# Antibody Fv variants against a Sphingomonadales SH3 domain-containing protein

Target: MRLADRVFAPHYAAPVLMVVSRATALRAARESDSDVRTGLVPGDVFEVFELAGGNAWGKAPGCGLVGYLDETALVRASS

Starting Fv, numbered sequentially along each chain: VH: QVQLQQPGAELVKPGASVKLSCKASGYTSNLYSMNWVKQRPGQGLEWIGNIIPILDRINYNERFKSKATLTVDTSSSTAYMQLSSLTSDDSAVYYCARLELTNQALDYWGQGTLVTVSA VL: EIVMTQAAPSVPVTPGESVSISCRSSKSLLLGKGYARLYWFLQRPGQSPQLLIYRMSNRYSGVPDRFSGSGSGTAFTLRISRVEAEDVGVYYCLQGTETPYTFGAGTKLELK

Predicted starting complex, target first:
Amino acid sequence: MRLADRVFAPHYAAPVLMVVSRATALRAARESDSDVRTGLVPGDVFEVFELAGGNAWGKAPGCGLVGYLDETALVRASS
Amino acid sequence: QVQLQQPGAELVKPGASVKLSCKASGYTSNLYSMNWVKQRPGQGLEWIGNIIPILDRINYNERFKSKATLTVDTSSSTAYMQLSSLTSDDSAVYYCARLELTNQALDYWGQGTLVTVSA
Amino acid sequence: EIVMTQAAPSVPVTPGESVSISCRSSKSLLLGKGYARLYWFLQRPGQSPQLLIYRMSNRYSGVPDRFSGSGSGTAFTLRISRVEAEDVGVYYCLQGTETPYTFGAGTKLELK
């Protein structure tokens, strides 16, 4: 995504399901040092609403928390 | 609706290997882990390991790492556990159990396979 | 490896009483503001374990509301109000926060 594309990556009509592939932190903000809301572990599902700036913004449905995590910790789910 | 089908029993000789099956039906999502659990007669539950097909990931309890080998055949919706170099300590019921990844519910269990290791 | 301790091997109870079954972990099961990956199962004689509670306090579908789960980072409780004869069996806690997943040794609920 470029700066001109910061009007956002295309918004999904429904969240994109992804799966955590390595332990990572769900954070309150985009900054890597922002407060950790929860840890996520391999196998956890994450519902991604937006991918931008190296972060995924979305919801961890297992705990109901929303936040930002490193997008490199995710793989796409397939049905 | 979801069922995990396991053979009821296996009688095997010491030193042999056995491959236990766990066939899933009524569930088509790949968002699960398949877990294997040992229970010796009259004793508690021990987690052997799991396989997470979407990640191509297998986790073993270190106590079972040289004993058990986990695989999955996604085309037949069947998980397998091979137990090698069987001894009487391996005589137990072996369960497969599905953990659904979205809600983290470990909700469906097979009825278990009783493995009896006897000379 | 996280050790799960159920200190009571058995709990006798009179039908209609409420009981609590305890489980402690050697390490916090909390991952920040999330919840503990803590499960409770009932195993009746001759049967597979059945899920009662997942993620510490969520009652599984079809489980009566007399079952409830609670806890902190290292101390967890399964409460059974108005115990019935069908509640007899062995109760196991399980942590699923980190591998290897580990069970408690079980607590047998017995009617007096």
């Amino acid at each position: 995504m470029r700066l001109a594309d910061r009007v956002f990556a295309p918004h999904y009509a429904a969240p994109v399901l992804m799966v955590v592939s390595r332990a990572t932190a769900l954070r309150a903000a985009r900054e890597s040092d922002s407060d950790v809301r929860t840890g996520l572990v391999p196998g956890d599902v994450f519902e991604v609403f937006e991918l931008a700036g190296g972060n995924a913004w979305g919801k961890a449905p297992g705990c109901g928390l929303v936040g930002y995590l490193d997008e490199t910790a995710l793989v796409r789910a397939s049905s | 609706q979801v069922q995990l089908q396991q053979p009821g029993a296996e009688l095997v000789k010491p030193g042999a290997s056995v491959k236990l099956s766990c066939k899933a039906s009524g569930y088509t999502s790949n968002l699960y882990s398949m877990n294997w659990v040992k229970q010796r007669p009259g004793q508690g539950l021990e987690w052997i390991g799991n396989i997470i097909p979407i990640l191509d990931r297998i986790n073993y309890n270190e106590r079972f790492k040289s004993k058990a080998t986990l695989t999955v055949d996604t085309s037949s919706s069947t998980a397998y556990m091979q137990l090698s170099s069987l001894t009487s300590d391996d005589s137990a019921v072996y369960y497969c159990a599905r953990l659904e990844l979205t809600n983290q519910a470990l909700d469906y269990w097979g009825q278990g396979t009783l493995v009896t290791v006897s000379a | 490896e996280i050790v799960m301790t159920q200190a009571a091997p058995s709990v006798p109870v009179t039908p209609g009483e409420s009981v609590s079954i305890s489980c402690r972990s050697s390490k916090s099961l909390l991952l920040g503001k999330g919840y503990a990956r803590l499960y409770w199962f009932l195993q009746r004689p001759g049967q597979s374990p059945q899920l009662l509670i997942y993620r510490m306090s969520n009652r599984y579908s079809g489980v009566p509301d007399r079952f409830s789960g609670s806890g902190s980072g290292t101390a967890f409780t399964l409460r059974i109000s108005r115990v019935e004869a069908e509640d007899v069996g062995v109760y196991y806690c399980l942590q699923g926060t980190e591998t290897p997943y580990t069970f408690g040794a079980g607590t047998k609920l017995e009617l007096k």

All structures, and all verdicts on whether binding rose, fell or held, were computed rather than measured.

## 1. Heavy L31M

In predicted binding, heavy L31M was neither a gain nor a loss relative to the starting design, which remained the incumbent. This CDR-H1 leucine packed against target A77. The longer methionine also reached L17, V19 and V45, but covering more of that hydrophobic patch brought no evident benefit.

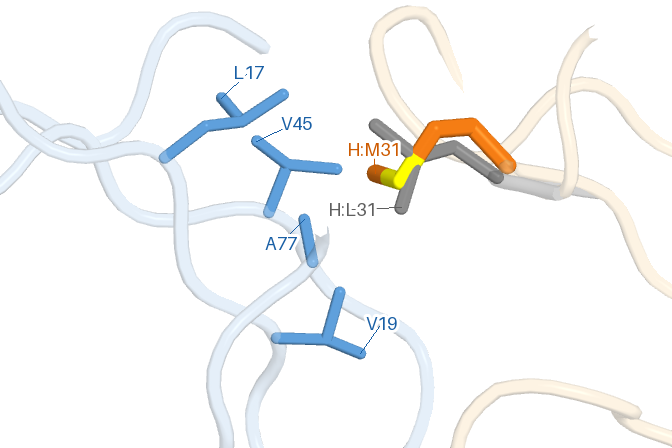
Heavy L31M beside target L17, V19, V45 and A77, with the old side chain gray, the new one orange and target residues blue. In every panel, a dashed line is a polar contact in that particular model; the text follows the consensus of the predictions, so the two can differ.

## 2. Light L31K + Y35A

Light L31K + Y35A probably meant a large loss in predicted affinity. In CDR-L1, L31 had hydrogen-bonded through its backbone to target T38 and G39 and packed against G39, while Y35 rested on target C63. The variant could not be placed reliably, so its contacts were unknown.

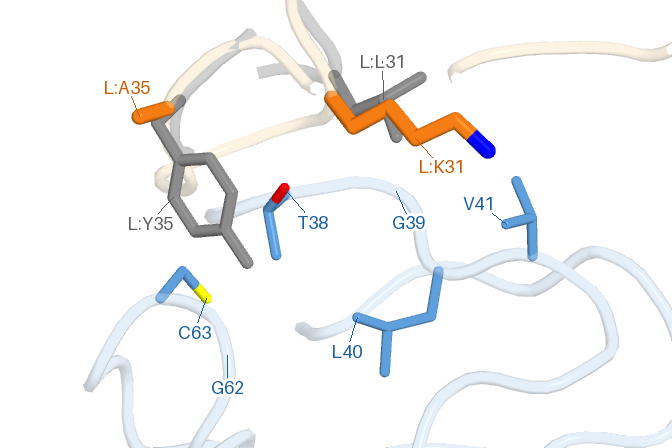
Light L31K + Y35A, laid onto the incumbent's pose, near target T38, G39 and C63.

## 3. Heavy R57T + light K33Y

In the modelled complex, heavy R57T + light K33Y bound less favorably than the incumbent. The short threonine in CDR-H2 lost arginine's hydrogen bond to the target S21 backbone. The CDR-L1 tyrosine packed against target R37 and L65 but lacked lysine's backbone bond to R37. Either loss could have mattered.

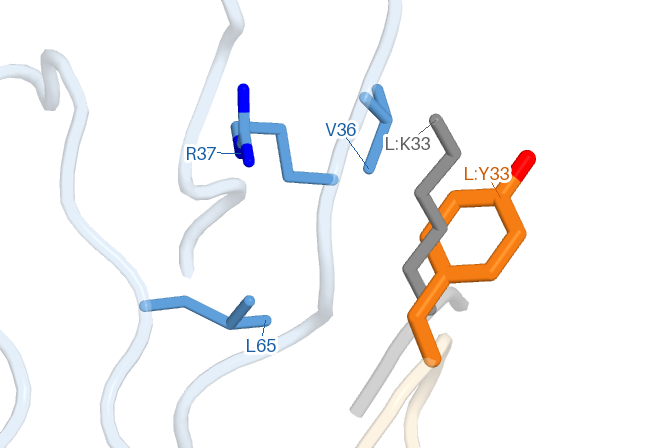
Light K33Y near target V36, R37 and L65.

## 4. Heavy L31V + I52V

For heavy L31V + I52V, the computed result was a large loss of binding. Both swaps shortened hydrophobic side chains. V31 only grazed target V19, V45 and A77, and V52 in CDR-H2 lost a faint contact with target P42. Heavy T102 also let go of target P61 and G62, suggesting a wider loosening.

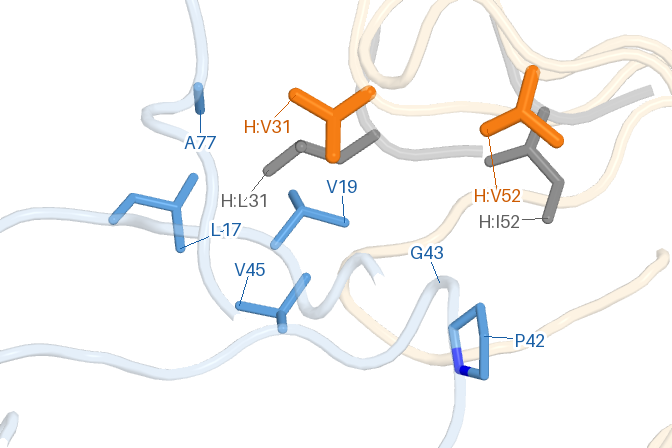
Heavy L31V + I52V near target V19, P42, V45 and A77.

## 5. Light Y35P

Light Y35P was predicted to perform better against the target and became the incumbent. Proline packed against target C63, as tyrosine had, while heavy R57 traded its bond to target S21 for packing on P42. Proline restricts the backbone and may have held CDR-L1 in a suitable shape.

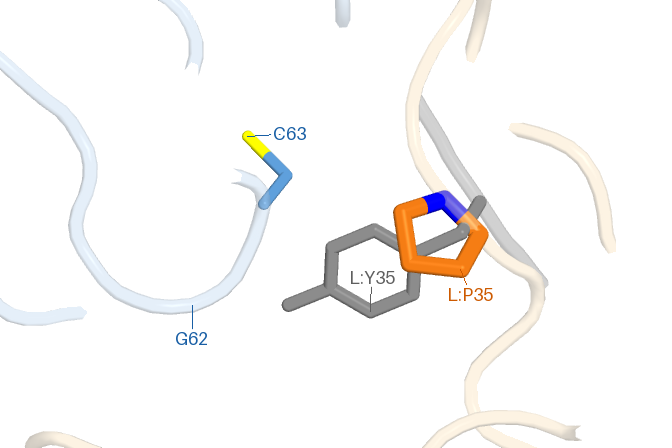
Light Y35P beside target G62 and C63.

## 6. Heavy T102I + light T99V

Heavy T102I + light T99V left predicted binding about unchanged and was not kept. In CDR-H3, isoleucine retained threonine's packing on target P61, reached V45 and made a backbone hydrogen bond with G62. Heavy L55, however, lost target V20. Light position 99, in CDR-L3, made no lasting contact with either residue.

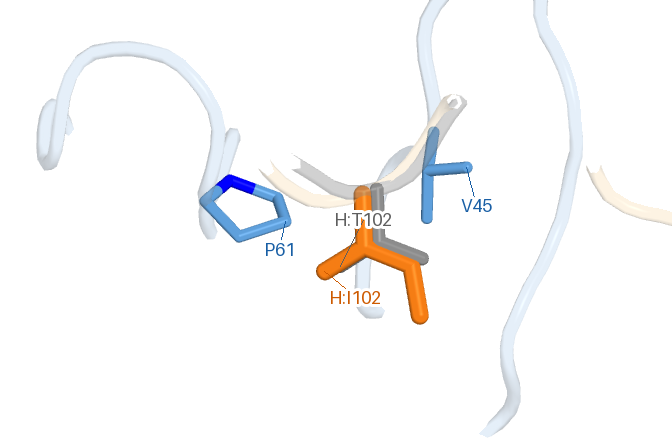
Heavy T102I beside target V45 and P61.

## 7. Heavy T102I

Heavy T102I alone probably made no real difference to predicted affinity, so the incumbent stood. Isoleucine again added target V45 and the G62 backbone bond to the P61 contact. A nonpolar side chain suited these neighbors, yet the extra contacts yielded no clear gain.

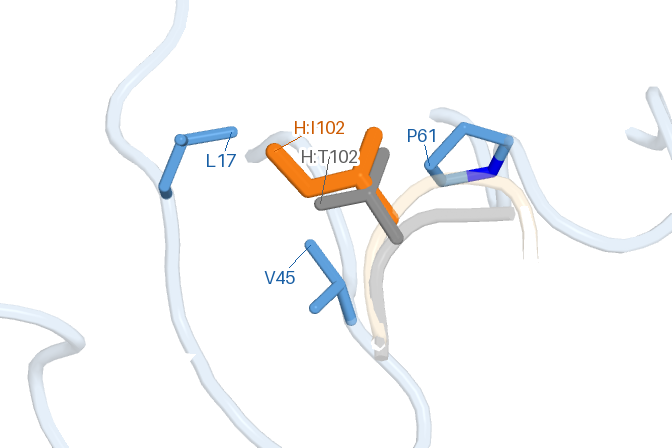
Heavy T102I near target L17, V45 and P61.

## 8. Heavy L31G

The heavy L31G variant was modelled to bind far less favorably. Glycine lost the packing on target A77, and heavy R57 regaining its bond to target S21 did not compensate. Since methionine had been tolerated, this position appeared to need a sizeable hydrophobic side chain, although glycine's flexibility may also have hurt.

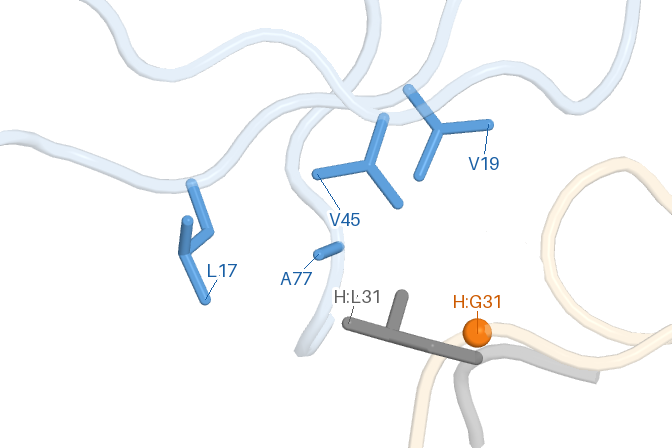
Heavy L31G near target L17, V19, V45 and A77.

## 9. Heavy R57I + T102I

Heavy R57I + T102I reached parity with the incumbent in computed binding and was set aside. I57 only brushed target S21 and P42, where arginine had packed on P42, and heavy L55 lost target V20. I102 repeated its contacts with target V45, P61 and G62. Arginine thus seemed dispensable in this combination.

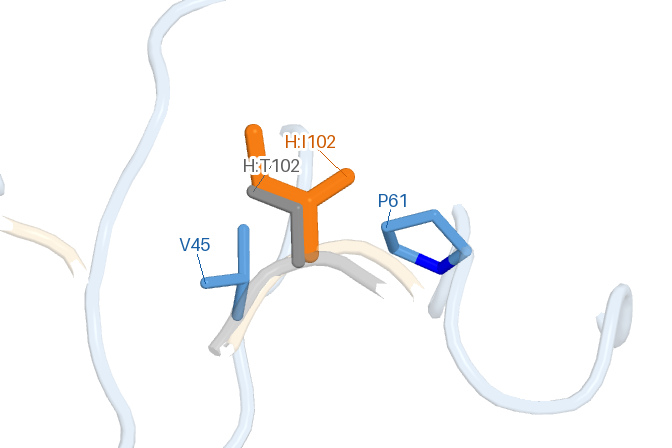
Heavy T102I next to target V45 and P61.

## 10. Light K33L + R37P

Light K33L + R37P was predicted to perform far worse. L33 kept the backbone bond to target R37 and added packing on R37 and L65. Proline at light 37, also in CDR-L1, abolished the salt bridge to target D44. Heavy Q104 lost its hydrogen bond to D44 too, and heavy T102 left target P61. Stripping the aspartate of both partners was a plausible cause, though neither swap was tested alone.

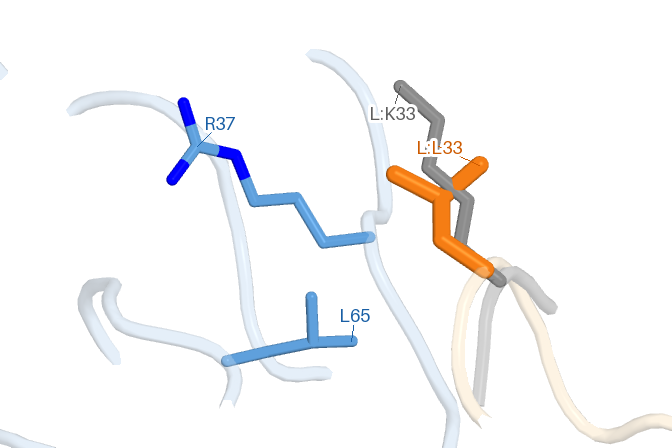
Light K33L beside target R37 and L65.

## 11. Light P35L

In predicted binding, light P35L was a step backward. Leucine failed to hold proline's contact with target C63. Light K33 gained packing on target R37, and heavy R57 shifted from target P42 back to S21. Shape apparently mattered more than hydrophobicity at light 35.

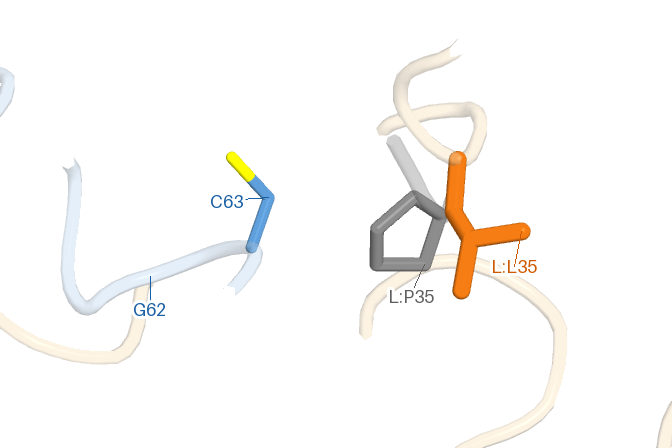
Light P35L near target G62 and C63.

## 12. Heavy I58V + light N58T

Heavy I58V + light N58T probably brought a gain in predicted affinity, and both swaps were carried forward. Neither position, in CDR-H2 and CDR-L2 respectively, held a steady target contact before or after. Heavy Q104 newly packed against target G62, hinting at an indirect adjustment, but the contacts did not otherwise explain the gain.

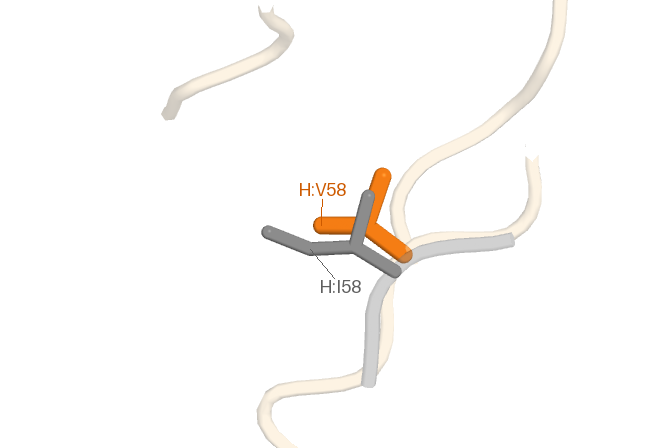
Heavy I58V, with no target residue close enough to draw.

## 13. Heavy I52S + I54W

In the calculations, heavy I52S + I54W bound far less favorably than the incumbent. In CDR-H2, I52 had lightly touched target P42 and G43, and I54 had packed against target V19 and A77. No dependable pose emerged. Tryptophan may have been too bulky, or the small, polar serine may have undermined the loop.

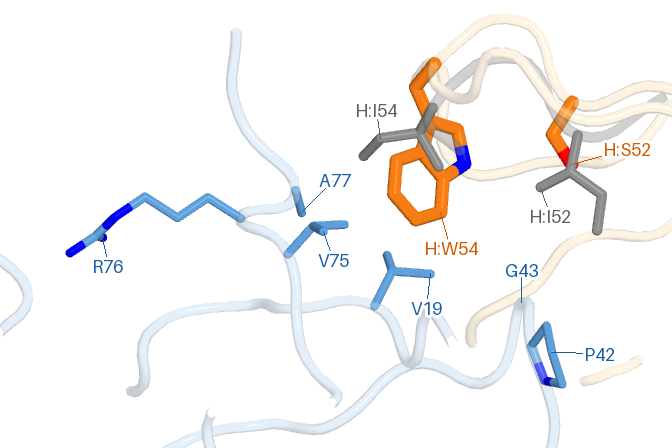
Heavy I52S + I54W, laid onto the incumbent's pose, near target V19, P42, G43 and A77.

## 14. Heavy L31V + light L31K

The computed result for heavy L31V + light L31K was a large loss of binding. Valine again merely skimmed target V19, V45 and A77. Lysine preserved the backbone bonds to target T38 and G39 but lost the packing on G39. Heavy T102 lost target P61 and G62, and heavy Q104 lost G62. Both swaps had appeared in earlier poor pairs, but neither was isolated.

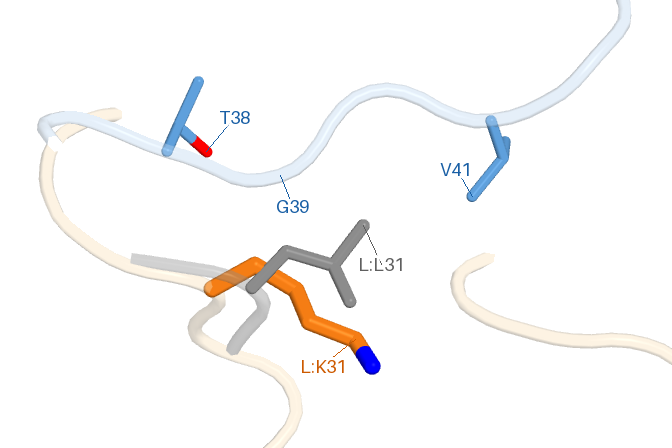
Light L31K near target T38, G39 and V41.

## 15. Light R55N + T97D

Light R55N + T97D was expected to perform far worse against the target. In CDR-L2, asparagine kept arginine's hydrogen bond to the target G62 backbone but not its packing there. Heavy Q104 also lost its G62 packing, while heavy N30 gained a bond to the target S78 backbone. D97 in CDR-L3, like threonine, hardly reached target V41. Together the swaps made the binder more negative, which may have been unfavorable near target D44.

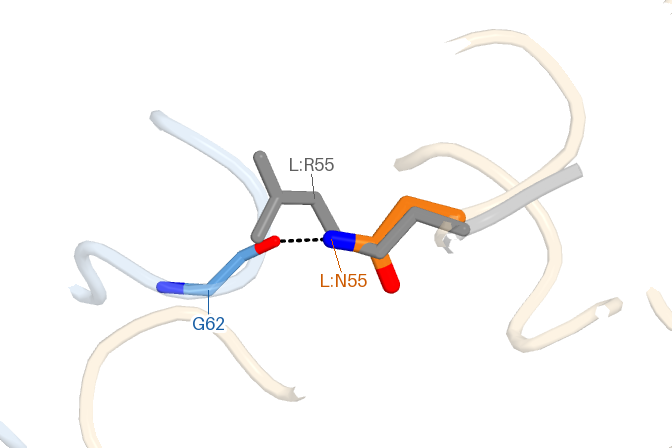
Light R55N beside target G62.

## 16. Heavy T102I + light R55K

In predicted binding, heavy T102I + light R55K was an improvement, and it became the incumbent. Isoleucine added target V45 to the existing P61 and G62 contacts. Lysine kept the positive charge and the bond to the target G62 backbone while giving up the packing, so that packing was apparently not essential. T102I had been neutral on an earlier background, which left open whether lysine or the combination was responsible.

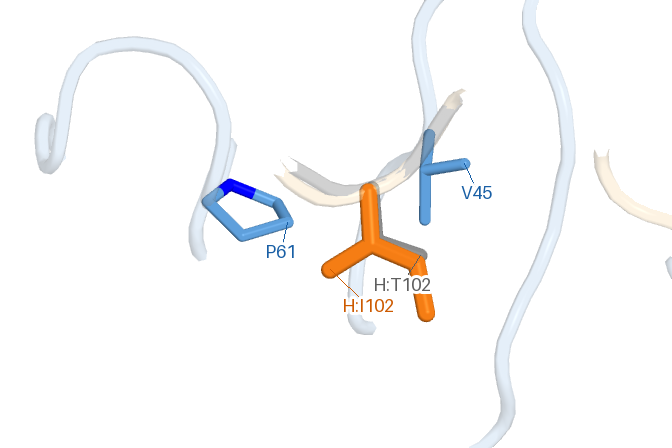
Heavy T102I alongside target V45 and P61.

## 17. Heavy I102Y

Heavy I102Y probably made no real difference to predicted affinity and was not adopted. Tyrosine packed against target L17, V45, E47 and P61 and hydrogen-bonded to E47, but the backbone bond with G62 disappeared. The gains and the loss may have cancelled.

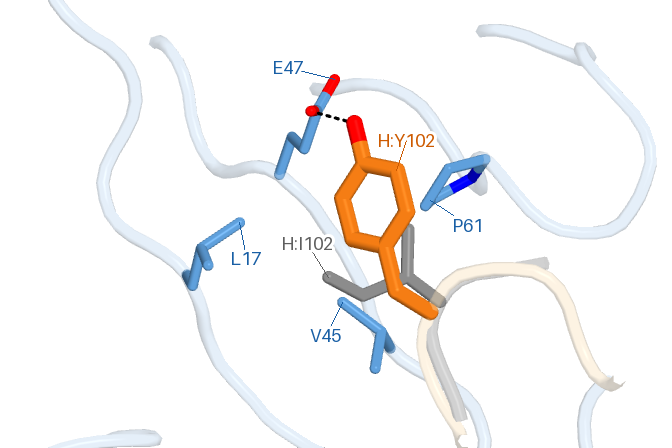
Heavy I102Y near target L17, V45, E47 and P61.

## The final design and the target's preferences

The best design was variant 16, which carried heavy I58V + T102I and light Y35P + R55K + N58T. It was predicted to bind far better than the starting Fv, through a confidently modelled interface.

Final sequence: VH: QVQLQQPGAELVKPGASVKLSCKASGYTSNLYSMNWVKQRPGQGLEWIGNIIPILDRVNYNERFKSKATLTVDTSSSTAYMQLSSLTSDDSAVYYCARLELINQALDYWGQGTLVTVSA VL: EIVMTQAAPSVPVTPGESVSISCRSSKSLLLGKGPARLYWFLQRPGQSPQLLIYKMSTRYSGVPDRFSGSGSGTAFTLRISRVEAEDVGVYYCLQGTETPYTFGAGTKLELK

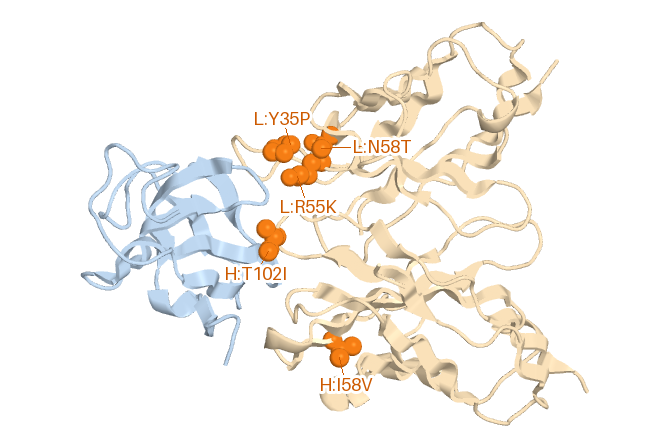
The whole final complex, with the target pale blue, the binder pale orange and side chains that differ from the start shown as orange spheres.

On the heavy chain, the predictions favored hydrophobic side chains over target V19, P42 and A77: leucine or methionine at 31, with I54 and L55 retained. L101 lay against target G43. Position 102, at target P61, accepted threonine, isoleucine or tyrosine, and extra contacts there did not by themselves improve predicted binding.

On the light chain, they favored proline at 35 against target C63 and a positive hydrogen-bond donor at 55 for the target G62 backbone. They also favored keeping light R37 and heavy Q104 paired with target D44, and keeping the backbone bonds from light L31 and K33 to target R37, T38 and G39.

The clearest swaps to avoid were glycine at heavy 31 and leucine at light 35. With less certainty, because the evidence came from pairs, the predictions also disfavored valine at heavy 31, lysine at light 31, shrinking heavy I52, enlarging heavy I54, breaking the salt bridge to target D44 and making the binder's side of the interface more negative.